The target is a histidine kinase from Pseudomonas, or possibly one domain of it. The site is a helical stretch with adjoining loops, where hydrophobic side chains lie among charged ones. The binder is a 65-residue helical minibinder. All structures and effects on binding here come from a prediction model, so they are plausible estimates and not measurements.

Target sequence: MLNGHEWQQLHAAFLSNSQTLMCRADECLSHLELISDDRDAMECLLSTLQHLAREAHTHGIATVCGFARQLHDLLDSATAARQLPPKALPALKRCFVLMSWQLELIDPRSGSLTLDESEERDLLNAFACQCGLGARKENRGITPSWQVNPEQCDVPLT

Starting binder: SSREEEILEILEAARRRFEDAYDRFVREVERASSPEEIEAAFDEFRSGLEPIFRALVRRLRRVLR

Residues numbered up to 65 below are the binder's, and higher numbers are the target's. The site includes R94, S100, W101, E104, L105 and E119 in helices, and D107, R109, T114 and D116 in loops. Each mutant is built on and compared with the template, the best design so far.

Does D20→R + I52→P favour or disfavour binding? D20, in the binder's first helix, sits near the similarly charged D116 and E119. I52, in the second helix, packs against L105.

Result: It is predicted to disfavour binding, and no reliable complex emerges. Arginine might suit the acidic patch, but proline lacks the backbone NH that a helix needs, making it the likelier culprit. The mutations are not tested separately.

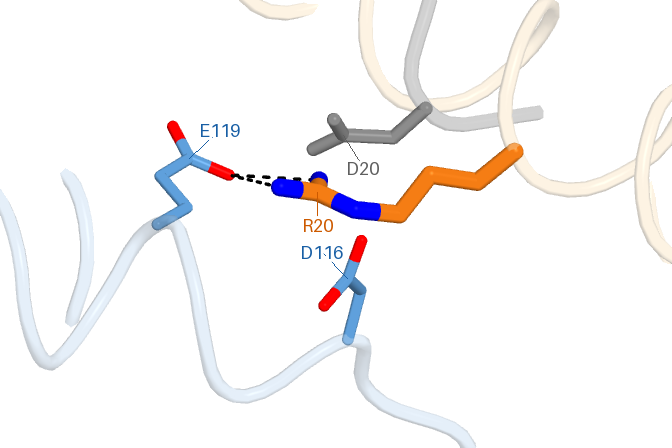
D20→R beside target D116 and E119, with the old side chain gray, the new one orange and target residues blue. Dashes in these pictures mark polar contacts in a single prediction; the description keeps to bonds found in a majority of the models.

Would R16→F + R17→D compromise binding? These first-helix arginines form salt bridges with E119, and R17 also lies against W101 and L105.

Result: Yes, predicted binding is compromised, and the binder's placement becomes uncertain. Removing positive charge and adding an acid probably turns attraction to E119 into repulsion.

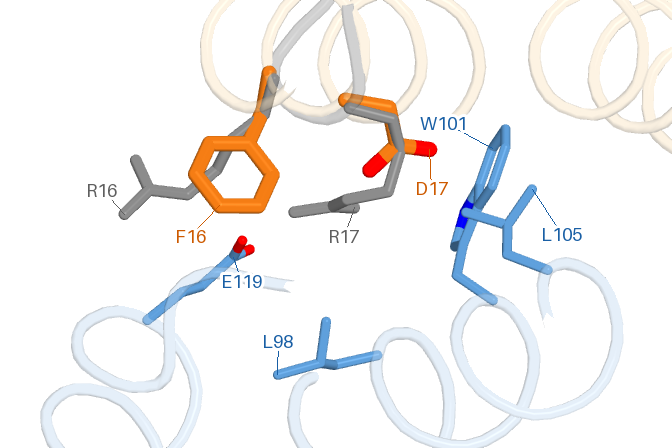
R16→F + R17→D laid onto the template's pose, with target L98, W101, L105 and E119.

Is binding increased, decreased or unchanged by D20→Q + R24→Y? D20 faces the acidic D116 and E119, while R24 rests on T114 and hydrogen-bonds to its backbone.

Result: Increased, by prediction, and this mutant becomes the template. Q20 packs against D116 and hydrogen-bonds to E119, while Y24 still rests on T114 without the backbone bond. Replacing a repelled acid with a neutral hydrogen-bond donor plausibly helps, though tyrosine may contribute too.

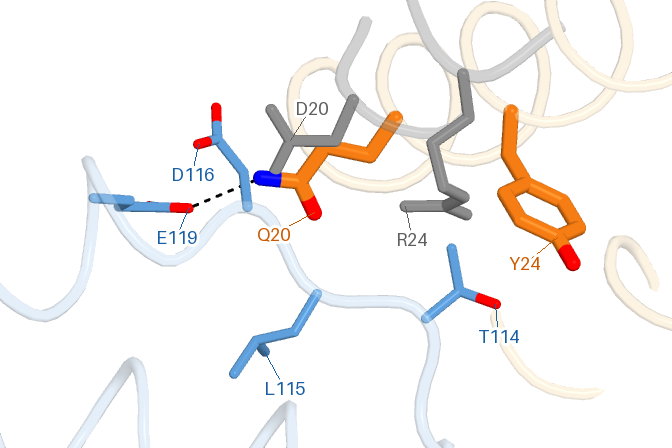
D20→Q + R24→Y with target T114, L115, D116 and E119.

Does S47→R favour or disfavour binding? S47, in the second helix, has no consistent contact with the target.

Result: It does neither appreciably in the model, so the template stays. R47 comes near the positive R109, and Q20 stops packing against D116. The longer side chain apparently reaches the loop without finding a useful partner.

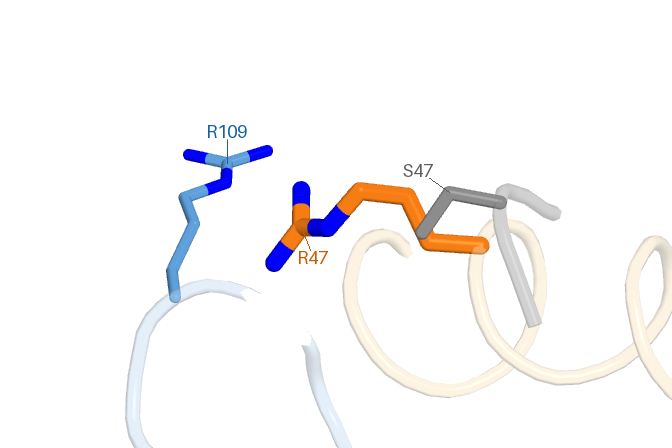
S47→R with target R109.

Would P51→I + I52→Q compromise binding? Both original residues pack against L105 from the second helix.

Result: Yes, predicted binding is badly compromised, with no dependable pose. A polar glutamine is probably a poor partner for leucine, and the branched isoleucine may fit poorly at 51.

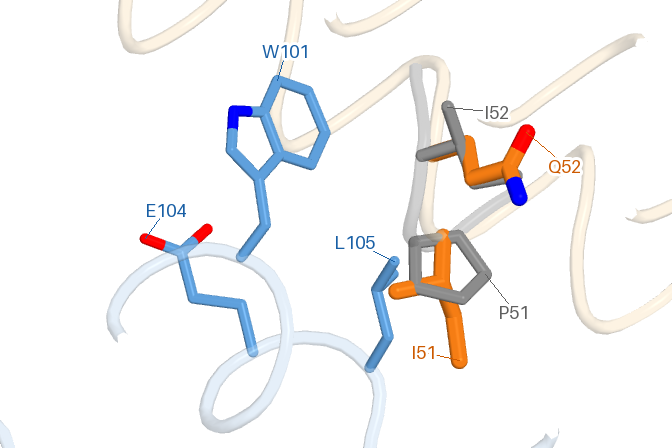
P51→I + I52→Q laid onto the template's pose, with target W101, E104 and L105.

Is binding increased, decreased or unchanged by Y24→W + L56→V? Y24 lies against T114, and L56, in the second helix, only grazes W101.

Result: Decreased, according to the model, which cannot place the binder with confidence. Tryptophan may be too large beside the loop, or valine may support the helix less well than leucine.

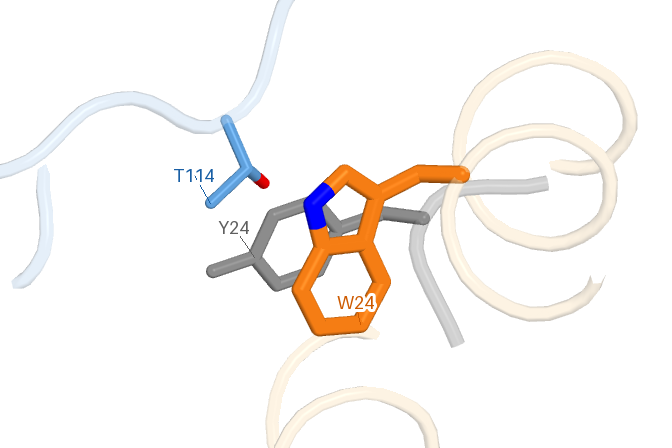
Y24→W with target T114.

Does I52→V + A55→I favour or disfavour binding? I52 packs against L105, and A55, a helical turn away, against W101.

Result: It does neither; computed binding is about level and the template stays. V52 now meets W101, I55 spans W101, E104 and L105, and Y24 loses its packing on T114. Shrinking one side chain may make room for enlarging its neighbour.

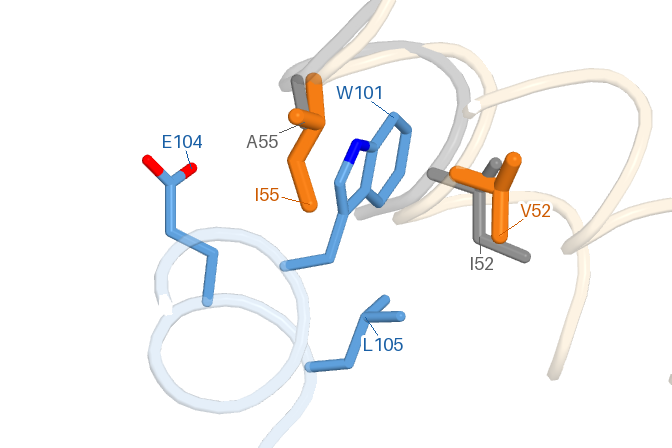
I52→V + A55→I with target W101, E104 and L105.

Would I52→V + R59→N compromise binding? I52 contacts L105. R59, in the second helix, hydrogen-bonds to S100, lies against W101 and forms a salt bridge with E104.

Result: Yes, severely by prediction, and no convincing complex forms. V52 is tolerated alongside I55, so suspicion falls on asparagine, which lacks arginine's reach and charge.

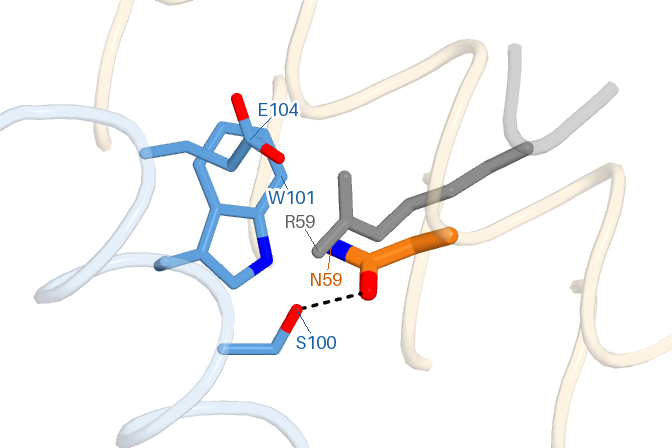
R59→N with target S100, W101 and E104.

Is binding increased, decreased or unchanged by A13→D? A13, in the first helix, packs against W101.

Result: Increased in the model, and D13 joins the template. It keeps the W101 contact and adds a salt bridge with R94. The gain likely comes from placing a short acid at a positive spot in a largely acidic site.

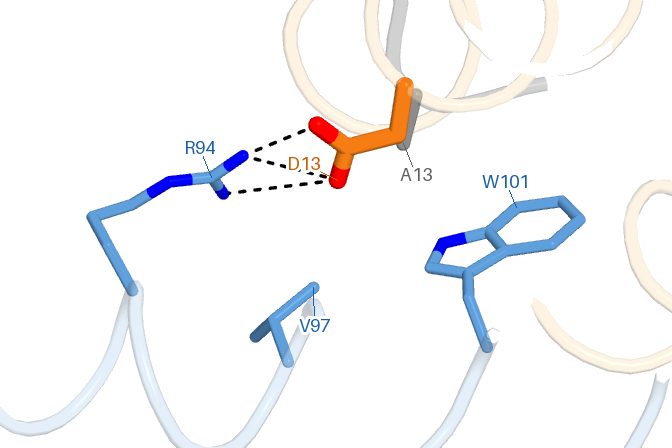
A13→D with target R94, V97 and W101.

Does S33→G + S47→R favour or disfavour binding? S33, in the loop between the binder's helices, has no regular target contact, and S47 now just brushes R109.

Result: It is predicted to favour binding, and both mutations are carried forward. G33 stays clear of the target, and R47 again sits near the like charge of R109. These contacts do not explain the gain. S47→R alone was neutral earlier, so glycine easing the turn is one possibility.

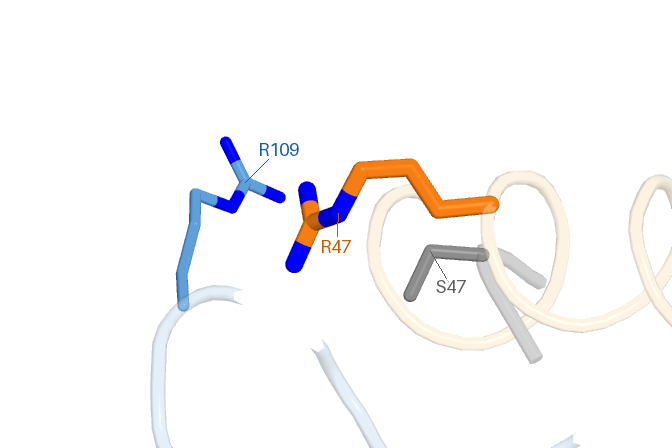
S47→R with target R109.

Would A55→I + L56→A compromise binding? A55 sits against W101, which L56 touches only lightly.

Result: Yes, modelled binding is greatly weakened. I55 reaches W101, E104 and L105, and A56 still grazes W101, but I52 loses its packing against L105. The larger residue may displace its neighbour, so extra contacts at one position need not mean a better fit.

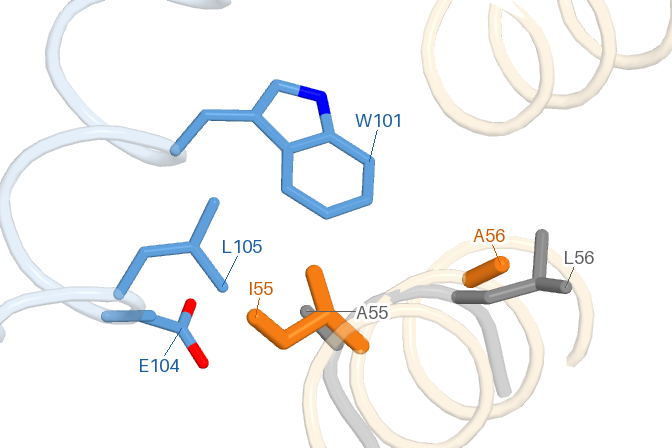
A55→I + L56→A with target W101, E104 and L105.

Is binding increased, decreased or unchanged by P51→A + R54→A? P51 packs against L105, while R54, also in the second helix, makes no lasting target contact.

Result: Increased, as computed, and this mutant becomes the template. A51 only brushes E104 and L105, A54 makes no steady contact, and R16 is no longer close to the positive R94. Replacing proline with helix-friendly alanine may regularise the helix, though neither mutation can be credited alone.

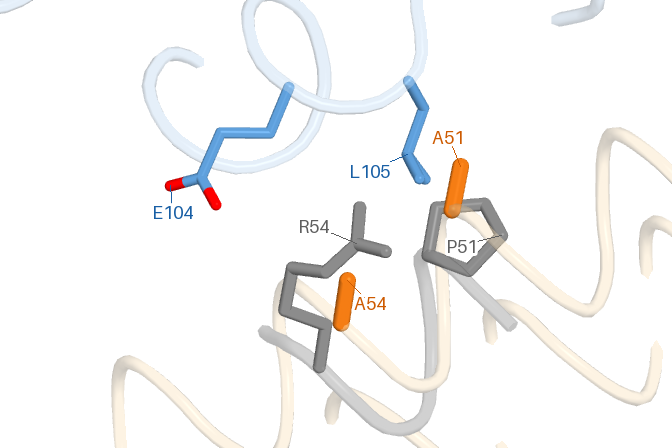
P51→A + R54→A with target E104 and L105.

Does R17→S + A55→I favour or disfavour binding? R17 lies across W101 and L105 and pairs with E119, while A55 fits against W101 and E104.

Result: It is expected to disfavour binding strongly, and no trustworthy pose is found. Serine probably leaves a gap on one side of W101, while isoleucine may crowd the other.

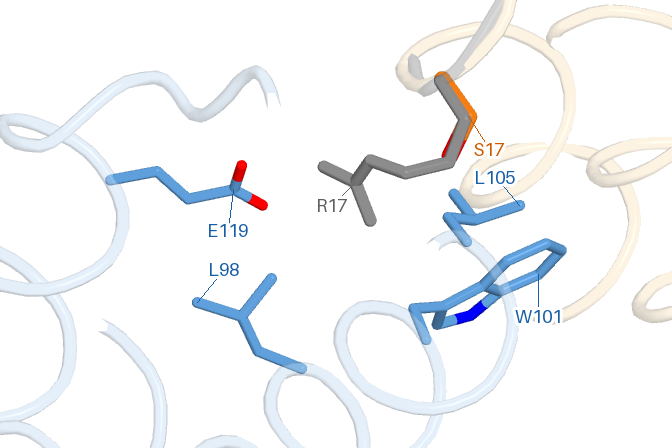
R17→S laid onto the template's pose, with target L98, W101, L105 and E119.

Would A55→I + L56→A compromise binding now that the template carries A51 and A54? A55 contacts W101 and E104, and L56 skims W101.

Result: Yes, predicted binding again falls sharply, this time without a settled pose. The nearby alanines apparently do not make room for isoleucine, and trimming L56 offers no rescue.

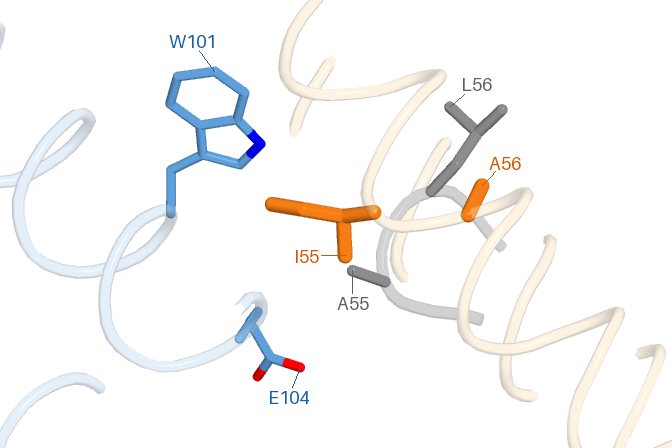
A55→I + L56→A with target W101 and E104.

Is binding increased, decreased or unchanged by I10→S + R47→H? I10, in the first helix, grazes W101. In the current template, R47 forms a salt bridge with D107 and packs against R109 despite their shared charge.

Result: Decreased in the prediction. S10 still grazes W101, while H47 makes only glancing contact with D107, P108 and R109. The lost salt bridge is a plausible cause, although serine may also weaken the binder's own packing.

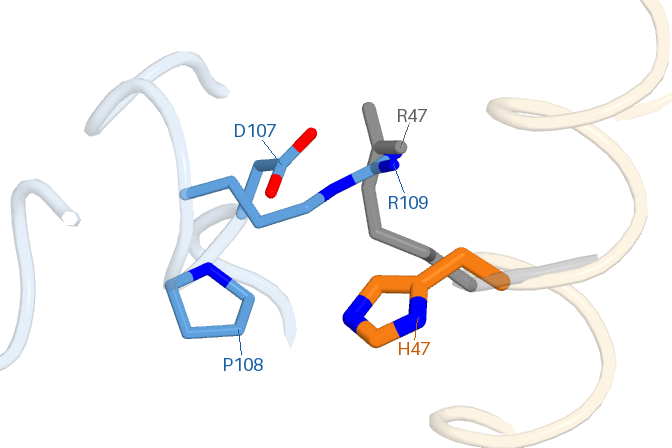
R47→H with target D107, P108 and R109.

Does A55→I alone favour or disfavour binding? A55 is nestled against W101 and E104.

Result: It strongly disfavours modelled binding, leaving the pose unresolved. This mutation is enough by itself to do the damage. The space probably suits only a small side chain while I52 is present, since I55 is tolerated only with V52, on an earlier template.

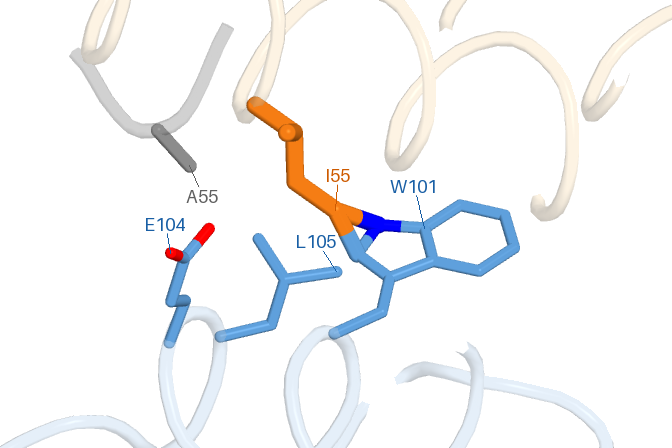
A55→I with target W101, E104 and L105.

Would R17→S alone compromise binding? R17 contacts W101 and L105 and forms a salt bridge with E119.

Result: Yes, the predicted loss is large, with no reliable docking. Arginine seems to do double duty, covering hydrophobic surface with its long stem and meeting the acid with its charged tip. Neither serine nor the earlier aspartate can do that.

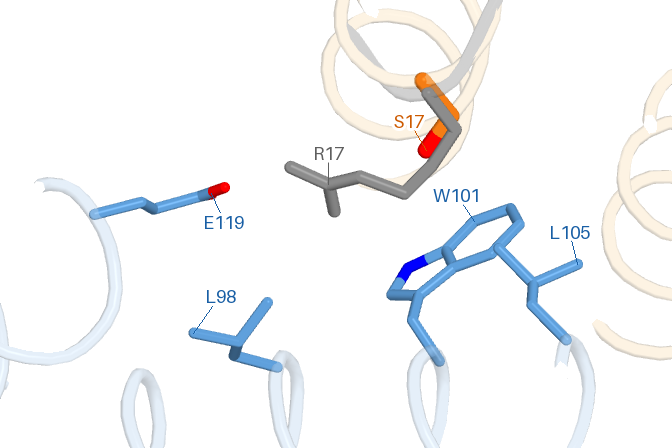
R17→S laid onto the template's pose, with target L98, W101, L105 and E119.

Is binding increased, decreased or unchanged by F25→Y + A55→I? F25, in the first helix, has no consistent target contact, and A55 meets W101 and E104.

Result: Greatly decreased in the model, and the binder has no well-defined position. A55→I alone does much the same, so this says little about tyrosine except that it does not compensate.

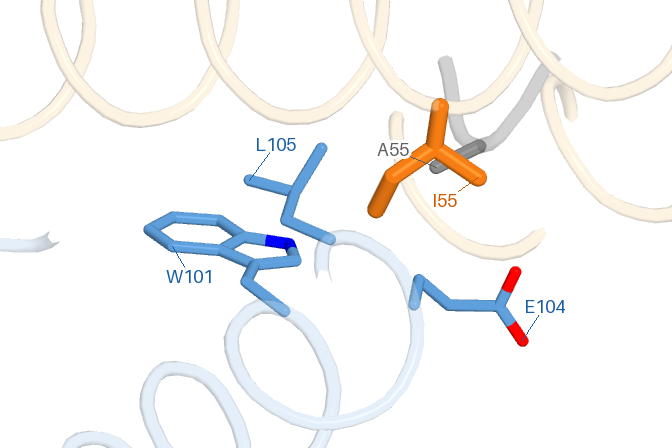
A55→I with target W101, E104 and L105.

Does R59→N alone favour or disfavour binding? R59 hydrogen-bonds to S100, packs against W101 and pairs with E104.

Result: It is predicted to disfavour binding heavily. N59 retains only a faint contact with W101, and new packing between I52 and W101 does not make up the loss. Arginine's length and charge both appear to matter.

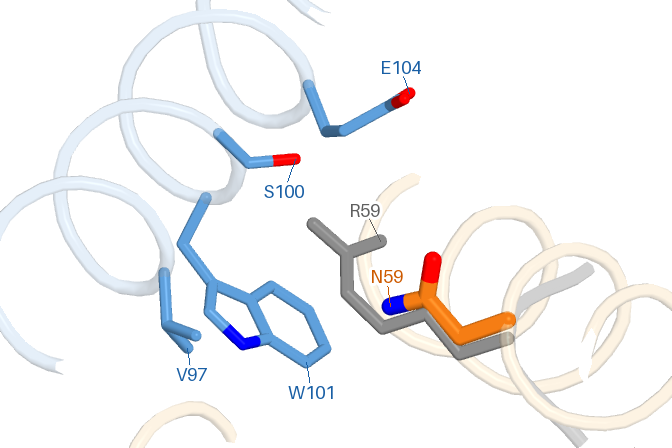
R59→N with target V97, S100, W101 and E104.

The best design overall carries A13→D + D20→Q + R24→Y + S33→G + S47→R + P51→A + R54→A. Its predicted binding is far better than the starting binder's, and its interface is modelled with confidence.

Final binder: SSREEEILEILEDARRRFEQAYDYFVREVERAGSPEEIEAAFDEFRRGLEAIFAALVRRLRRVLR

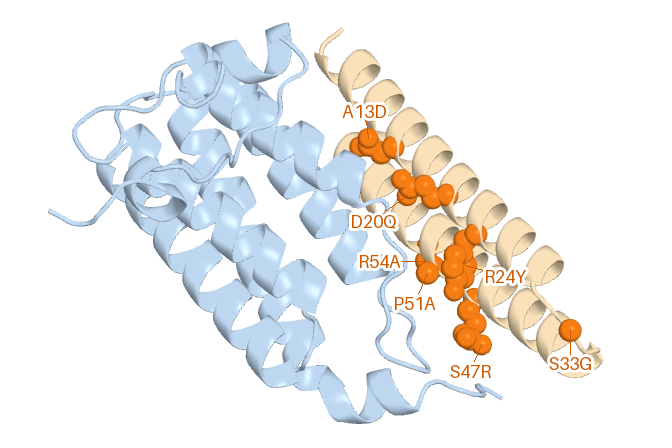
The whole final complex, with the target pale blue, the binder pale orange and side chains that differ from the start as orange spheres.

The predictions favour a binder that covers the target's W101 and L105 and matches the charges around them. R17 and R59 have the clearest support, each laying a long side chain against W101 while reaching an acid, E119 and E104 respectively. R16 and R58 add salt bridges to those same acids. The centre appears to need small residues at 14 and 55, with a hydrophobic one at 52 against L105.

At the rim, the predictions favour an acid at 13 for R94. Neutral Q20 by E119, Y24 on T114, R47 by D107 and alanine in place of P51 also belong to the preferred design, though each arrives with another mutation. The models argue against shortening R17 or R59 and against enlarging A55 while I52 remains. Less certainly, they also discourage acids facing D116 and E119, and proline or a polar residue at 52.